# Tuning a minibinder against cytidylate kinase

A lone tryptophan stands out among the many charged side chains at one site on cytidylate kinase from Nitrososphaerota. That site is the target of a 79-residue helical minibinder.

The target sequence: MLRSVIISGPPAIGKTTIAKGLANELGLKYLSGGDVLKEMAKDQGFNTDRDDFWDTEAGMSFLNIRKRNPEFDKQVDERLKKIFLNDNVIITSYTLPWLVRDGVKIWLSGSQEASAKRMTIRDHISIESAIEIVKKRYEENKMLYKKLYGFNFGDDLSVFDTVIDTDGLGPDQVLEQAKKAVRNFYDSKTTSRS

The starting binder: MSSREALELLREYFKELIKAIDRGDEEAARKYKQKLADVLSKSAFSGLSEEEKFGVFLLADYLAEDEDIFRAQAKVFFQ

Folding the sequences together gives this model.
């Protein structure tokens, strides 16, 4: 049985915190978009063993491919899809929930004000600027993924097994809901196999 | 401010942010993050090419997620 999980949601909703917590609770590996890109760089012969790889000339040279190949985002998603379907991982991804049929798909829902507040606390930028950045980034995700894949990011949530409303919840409460959703999904798949 | 002028301010402030990060100057880094956020929030970018708009949203992605991969992607675009 495939045990992989996708945590998705709007920008700055806290996906990574939940994905890492869930990975610890379930004993699964957490895989980021940066990890996928390192795997792709390894395939092309780059030495990716450095923690600061993305600040090296090699890392920047690899990323410059994006400017030369408009299908680069699709290539990254295809590699992530293969890992997701074969290696029982917890990932964060904006796009993969609409690109795969299998695994557990969780959307973290929440207000743009809550996302902006996370940015304000982290970076000491004004709440007004943070709200506009979150709003604009969300709108750009919608436009980009409509163009690349034809789906309605953030509007069509029917592909998800669970939507967790994060407003008014702390990270531990969100994590408990995510863990329950994953276990319920695993239990349902075990029952339905017979 | 025109979309072109806003883009050039973003390029300038991002360059200074990277310098601040490289020398470990946290106060300067916070200053330039705020300046980037101000331009991103107050400006329209509709007059730019699709490639240029993508660069603007890489910066927004970096500010929203605060991860080294997003910073690196922005560095490639604004070099």
């Amino acid at each position: 049985m495939l045990r992989s999980v996708i945590i998705s949601g709007p920008p700055a909703i806290g996906k990574t915190t939940i994905a890492k917590g869930l990975a610890n609770e379930l004993g699964l590996k957490y895989l980021s978009g940066g990890d996928v890109l390192k795997e792709m760089a390894k395939d092309q012969g780059f030495n990716t063993d450095r923690d600061d790889f993305w600040d090296t000339e090699a890392g920047m040279s690899f990323l410059n491919i994006r400017k030369r190949n408009p299908e680069f985002d699709k290539q990254v998603d295809e590699r992530l899809k293969k890992i997701f379907l074969n290696d029982n991982v917890i990932i964060t991804s904006y796009t993969l929930p609409w690109l795969v049929r299998d695994g557990v798909k969780i959307w973290l829902s929440g207000s743009q004000e809550a996302s902006a507040k996370r940015m304000t606390i982290r970076d000491h930028i004004s709440i007004e600027s943070a709200i506009e950045i979150v709003k604009k980034r969300y709108e750009e995700n919608k436009m980009l993924y409509k163009k690349l894949y034809g789906f309605n990011f953030g509007d069509d949530l029917s592909v998800f097994d669970t939507v967790i409303d994060t407003d008014g919840l702390g990270p531990d409460q969100v994590l408990e809901q995510a863990k329950k959703a994953v276990r319920n999904f695993y239990d349902s798949k075990t029952t339905s196999r017979s | 401010m025109s979309s072109r002028e806003a883009l050039e301010l973003l390029r300038e402030y991002f360059k200074e942010l990277i310098k601040a990060i490289d020398r470990g100057d946290e106060e300067a880094a916070r200053k330039y993050k705020q300046k980037l956020a101000d331009v991103l929030s107050k400006s329209a970018f509709s007059g730019l090419s699709e490639e240029e708009k993508f660069g603007v949203f890489l910066l927004a992605d970096y500010l929203a997620e605060d991860e080294d991969i997003f910073r690196a992607q922005a560095k490639v675009f604004f070099q």

Every structure and outcome here is computed from a model of the interface, and none is measured. Each candidate adds substitutions to the baseline, the best design so far, and is compared with it.

## Q73Y

Binder Q73, in helix 4, rests against target L63. Is Q73Y likely to make the binder stickier? No, it is predicted to be far less sticky, and the starting design remains the baseline.

The model cannot place this candidate reliably, so its contacts are unknown. A rigid aromatic ring may be too bulky for the space glutamine occupies.

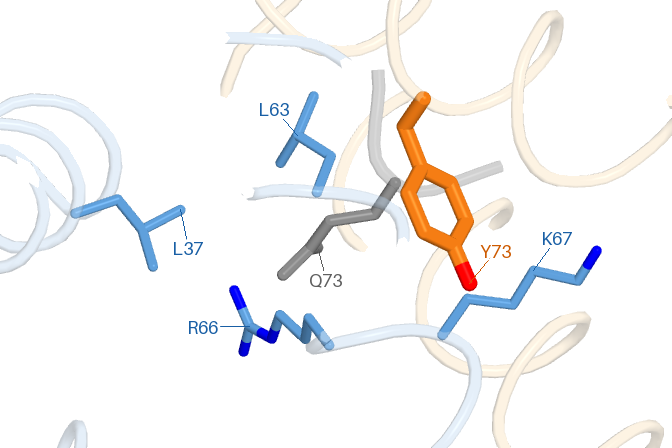
Q73Y with target L37, L63, R66 and K67, showing the old side chain in gray, the new one in orange and target residues in blue. Each close-up shows one of several predicted models, with close polar atoms joined by dashes; the text goes by what most predictions agree on, which may be fewer bonds.

## F54Y and V76E

Binder F54, in helix 3, leans on target R66, while V76 in helix 4 nestles among target M60, L63, N64 and K67. Should F54Y and V76E go into the affinity-maturation round? They are optional: predicted binding is about the same, and the baseline stays.

Y54 has no lasting target contact, whereas E76 keeps valine's neighbors and forms a salt bridge with target K67. Binder Q34 shifts its hydrogen bond from the backbone of target S126 to that of H124. A loss and a gain may cancel, or both substitutions may matter little.

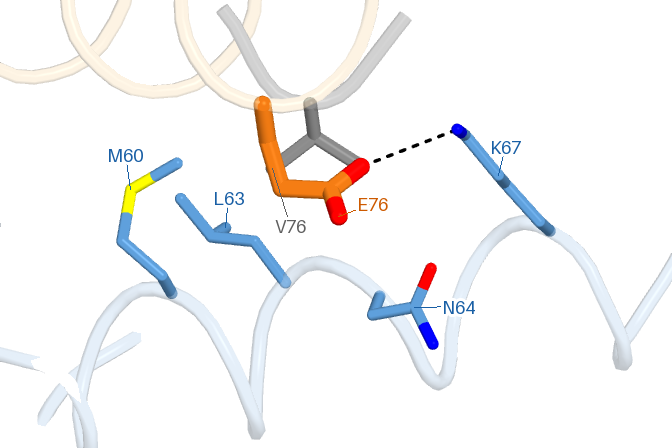
V76E with target M60, L63, N64 and K67.

## K33E

In helix 2, binder K33 forms a salt bridge with target D123. Is the interaction likely to be reinforced by K33E? No, the prediction is that it is undermined, so lysine stays.

No dependable pose emerges. The likely trouble is the charge reversal, which would put one carboxylate beside another and turn attraction into repulsion.

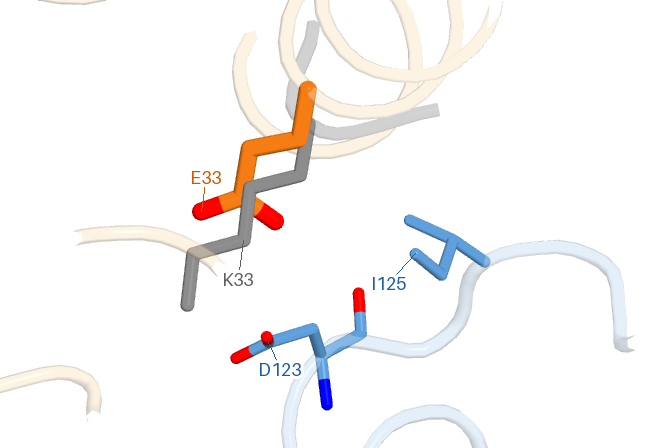
K33E with target D123 and I125.

## D61Y

Binder D61, in helix 3, lies against target R137 and pairs with its charge. Suppose someone swaps in D61Y. Would that be an upgrade for binding? No, it is a large predicted downgrade and is set aside.

The candidate's placement is uncertain. Tyrosine removes a negative charge and adds a large ring, which may crowd the target arginine.

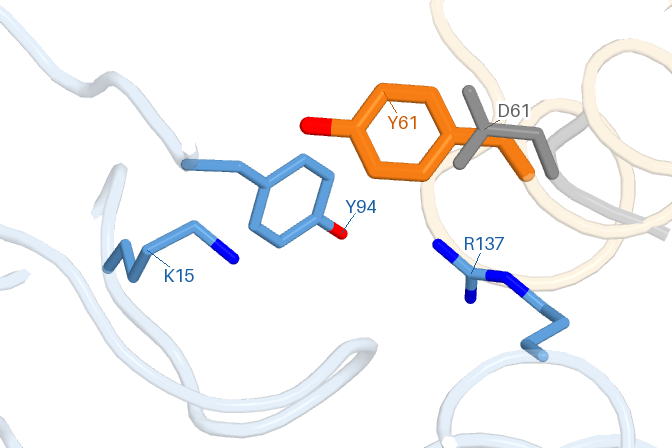
D61Y with target K15, Y94 and R137.

## K33F

K33F puts an uncharged ring in place of the binder lysine that pairs with target D123. Does this variant lose affinity? Yes, affinity is predicted to fall, and the baseline holds.

The modelled pose is too uncertain to read. Phenylalanine cannot form a salt bridge, which suggests that losing the attraction is costly even without added repulsion.

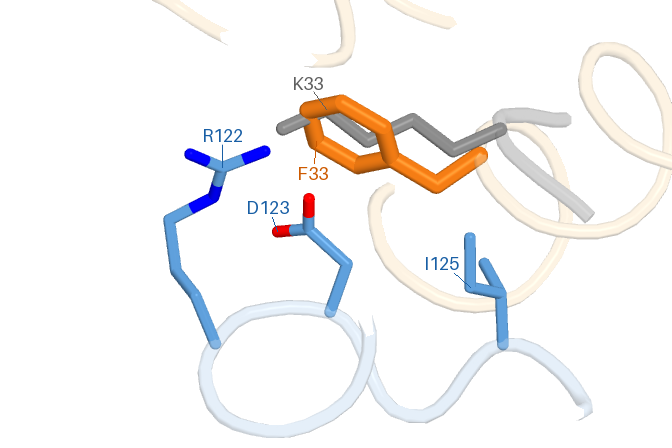
K33F with target R122, D123 and I125.

## E65A

Binder E65, at the end of helix 3, makes a salt bridge with target K15 and hydrogen bonds to target Y94 and the backbone of A12. Is E65A likely to make the binder stickier? No, it is expected to be less sticky, so glutamate is kept.

There is no trustworthy pose to inspect, but alanine's methyl group cannot supply any of those polar interactions, a plausible reason for the drop.

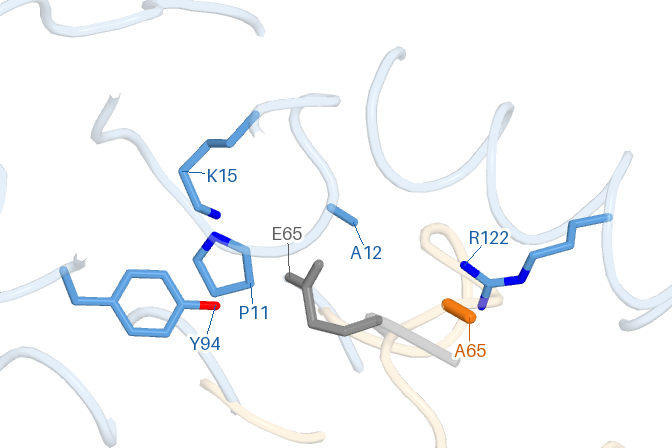
E65A, laid onto the earlier design's pose, with target P11, A12, K15, Y94 and R122.

## K33I and Q73M

Binder K33 pairs with target D123, and binder Q73 touches target L63. Should K33I and Q73M go forward into affinity maturation? No, together they seem to undermine predicted binding severely, and neither is kept.

The model again settles on no reliable arrangement. Isoleucine forfeits the salt bridge, but its share of the damage cannot be separated from methionine's.

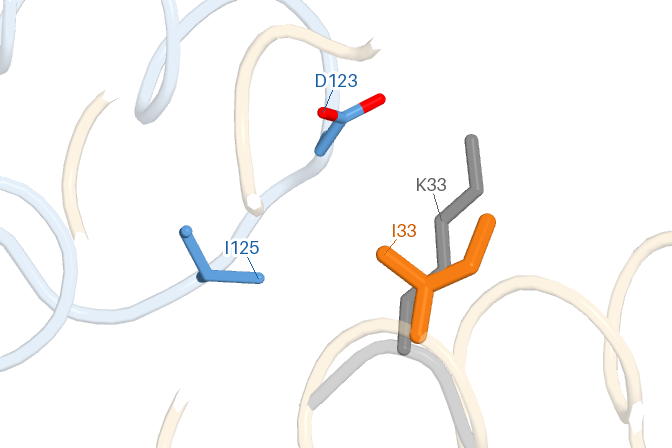
K33I, laid onto the earlier design's pose, with target D123 and I125.

## F57G

Binder F57, in helix 3, presses against target R137 and E140. Is the interaction likely to be reinforced by F57G? Yes, it is predicted to be greatly reinforced, and this candidate becomes the baseline.

G57 only grazes target R137, so the contacts alone do not explain the gain. Glycine usually destabilizes helices, too. Perhaps the ring is an obstacle on this charged surface, and removing it lets the binder sit more comfortably.

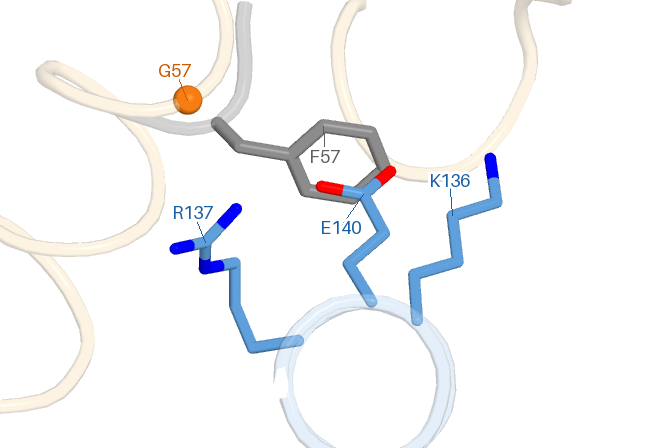
F57G with target K136, R137 and E140.

## E67I and D68N

Binder E67, in the loop before helix 4, hydrogen bonds to target T16, while its neighbor D68 has no consistent target contact. Would swapping in E67I and D68N be an upgrade for binding? No, the pair is a computed downgrade, and the F57G baseline stands.

I67 only brushes target T16, although binder K75 gains contact with target M60. The lost hydrogen bond is a reasonable suspect, but D68N also removes a charge that may stabilize the start of helix 4.

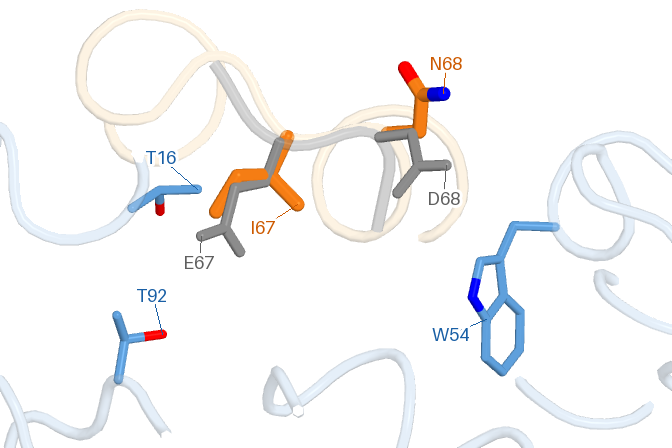
E67I and D68N with target T16, W54 and T92.

## A37M

Binder A37, in helix 2, sits against target I125. Does the A37M variant lose affinity? Yes, the predicted loss is large, so alanine stays.

Methionine reaches target M119, S129 and I133 as well as I125. However, binder S41 loses its hydrogen bond to target S129, and binder V76 loses touch with target N64. The longer side chain may act as a wedge, making contacts of its own while disturbing others.

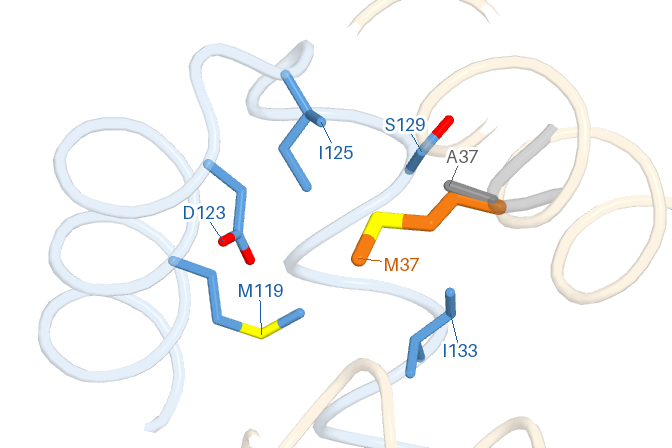
A37M with target M119, D123, I125, S129 and I133.

## D66G

Binder D66, in the loop after helix 3, forms a salt bridge with target R122 but also lies near the like charge of target D123. Is D66G likely to make the binder stickier? Yes, it is predicted to be stickier, and D66G joins F57G in the baseline.

G66 hardly meets target R122. Relief from repulsion, or glycine's freedom to adopt unusual loop angles, may outweigh the lost salt bridge.

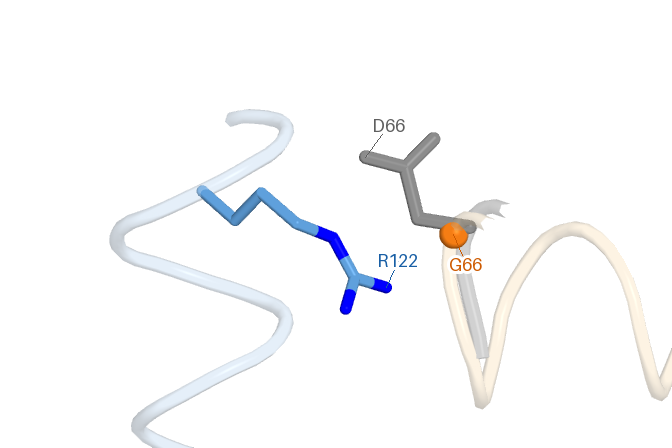
D66G with target R122.

## K33F alongside F57G and D66G

In this baseline, binder K33 still pairs with target D123. Should K33F go into the affinity-maturation round in this setting? No, it sharply undermines modelled binding and is left out.

The ring lies against target D123 with no salt bridge, and binder L63 loses contact with target I125. As with the earlier substitutions here, touching the aspartate seems a poor replacement for complementing its charge.

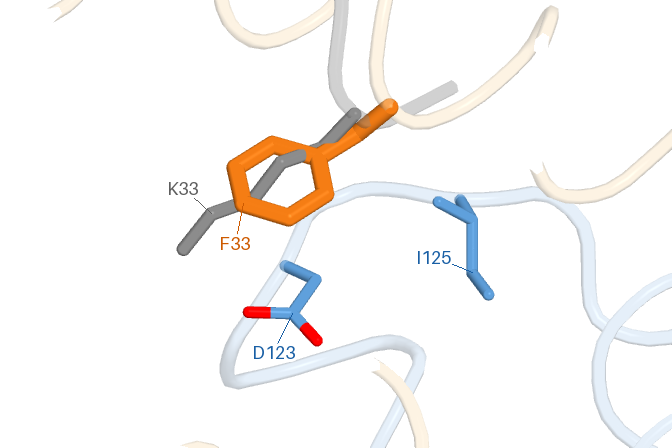
K33F with target D123 and I125.

## F54I and D61T

Binder F54 contacts target R66, and binder D61 makes a salt bridge with target R137. Are F54I and D61T likely to reinforce the interaction? Yes, it is predicted to be reinforced, and both enter the baseline.

I54 skims target R66, and T61 lightly touches target Y94 and R137. Binder Q34, A60 and E65 gain packing against target I125, R137 and P11, respectively, while binder L63 loses it with I125. Smaller side chains may let helix 3 settle better, though neither substitution can be credited alone. The D61 salt bridge appears dispensable, pointing to bulk as the problem with D61Y.

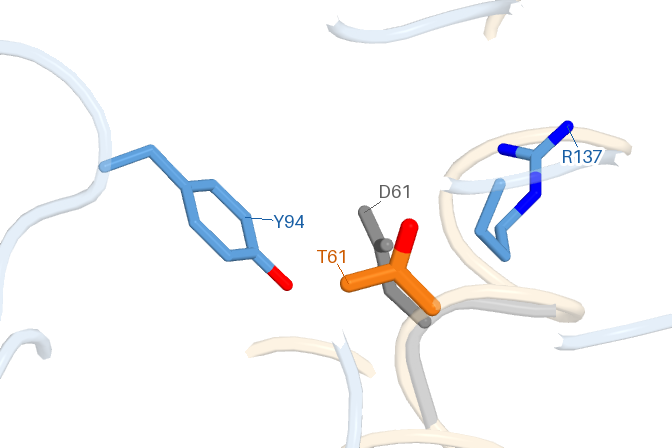
D61T with target Y94 and R137.

## D38E

Binder D38, in helix 2, hydrogen bonds to target S129. Suppose D38E is swapped in. Is that an upgrade for binding? No, the prediction is more of a wash, and the baseline keeps aspartate.

The longer glutamate makes only glancing contact with target S129, and binder Q34 stops packing against target I125. This hydrogen bond seems to contribute little, at least when the charge is preserved.

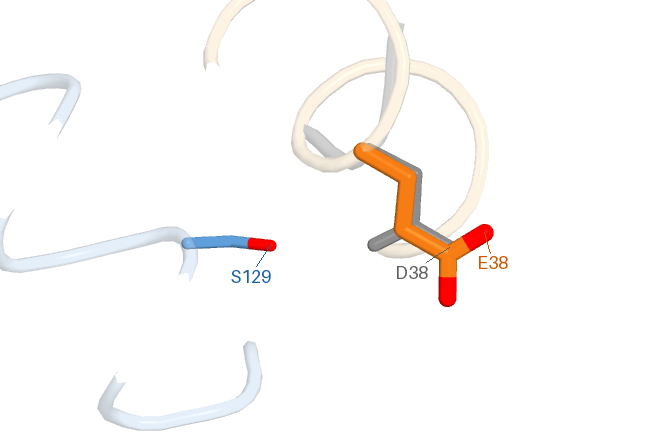
D38E with target S129.

## A44V and V76E

Binder A44 lies in a loop without steady contact with the target, while binder V76 sits among target M60, L63, N64 and K67. Does the variant with A44V and V76E lose affinity? Yes, computed affinity drops steeply, and both are discarded.

V44 also finds no stable partner. E76 keeps valine's contacts, this time without a salt bridge to target K67. Binder T61 gains a hydrogen bond to target R137, and binder R71 a salt bridge to target D55, so the contacts do not readily explain the loss. An unpaired charge at 76 or strain in the loop could be responsible.

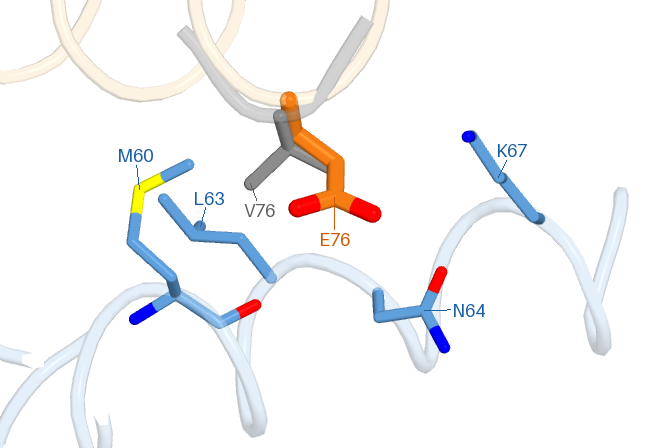
V76E with target M60, L63, N64 and K67.

## Y62E

Binder Y62, in helix 3, only just reaches target R122. Is Y62E likely to make the binder stickier? No, it is expected to be much less sticky, so tyrosine remains.

E62 makes no persistent target contact. Binder E65 loses its packing against target P11, while binder T61 gains a hydrogen bond to target R137. These small shifts hardly account for the result; tyrosine may instead support the binder's own fold.

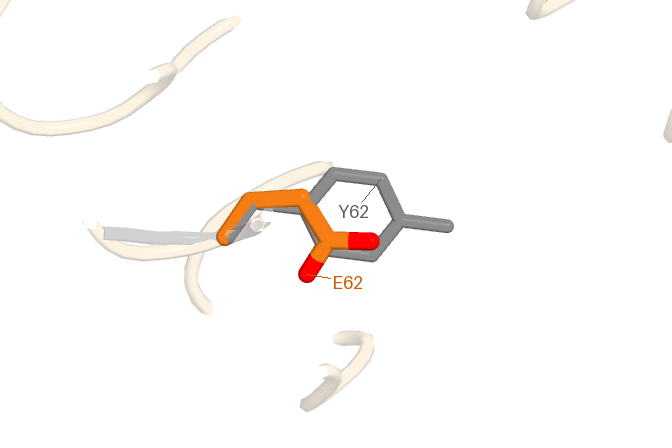
Y62E, with no target residue close enough to be drawn.

## Q34Y and V76Y

Binder Q34, in helix 2, touches target I125 and hydrogen bonds to the backbone of S126. Binder V76 meets target M60, L63, N64 and K67. Do Q34Y and V76Y belong in the affinity-maturation round? No, they seem to undermine predicted binding badly, and the baseline is unchanged.

Y34 rests on target I125 and S126 without the hydrogen bond, and binder D38 loses its bond to target S129. Y76 packs against target G59, M60 and L63 and hydrogen bonds to the M60 backbone. Either ring may be too large, but their effects cannot be separated.

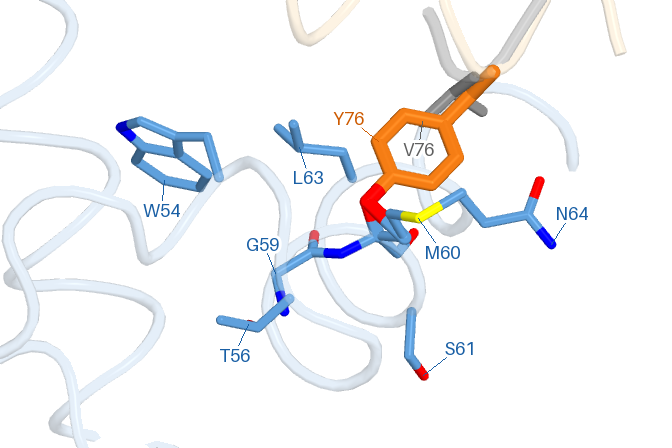
V76Y with target W54, T56, G59, M60, S61, L63 and N64.

## F54I, F57G, D61T and D66G together

The best design carries F54I, F57G, D61T and D66G. It is predicted to bind far better than the start, and its interface is modelled with confidence.

Its sequence: MSSREALELLREYFKELIKAIDRGDEEAARKYKQKLADVLSKSAFSGLSEEEKIGVGLLATYLAEGEDIFRAQAKVFFQ

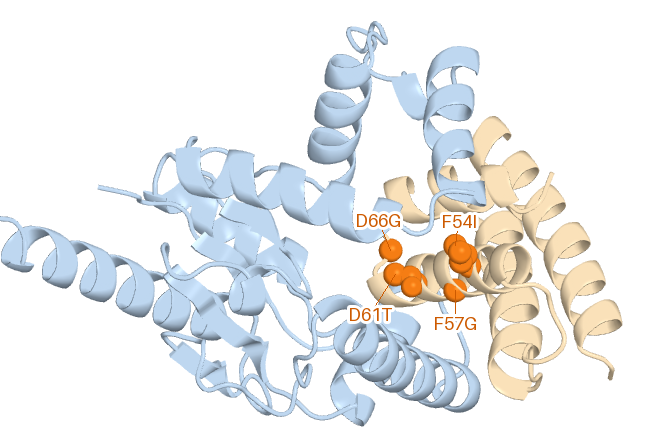
The whole final complex, with the target in pale blue, the binder in pale orange and side chains that differ from the start as orange spheres.

## What this target wants

The predictions favor a positive side chain at binder position 33, facing target D123, and glutamate at 65, reaching target K15, Y94 and the A12 backbone. Helix 2 does best with a small residue at 37 against target I125, while position 38 accepts either acidic side chain.

Helix 4 supplies much of the packing. Binder I69, never varied here, rests on the site's tryptophan, target W54, and binder Q73 and V76 meet target L63. No candidate that changes 73 or 76 improves predicted binding.

Along helix 3 and the following loop, the predictions favor less bulk: glycine at binder positions 57 and 66, and isoleucine at 54 together with threonine at 61. Binder Y62 is worth keeping despite its faint contact. They argue against removing the charge at 33 or 65, placing tyrosine at 61 or 73, or putting a long side chain at 37 for the sake of extra contacts.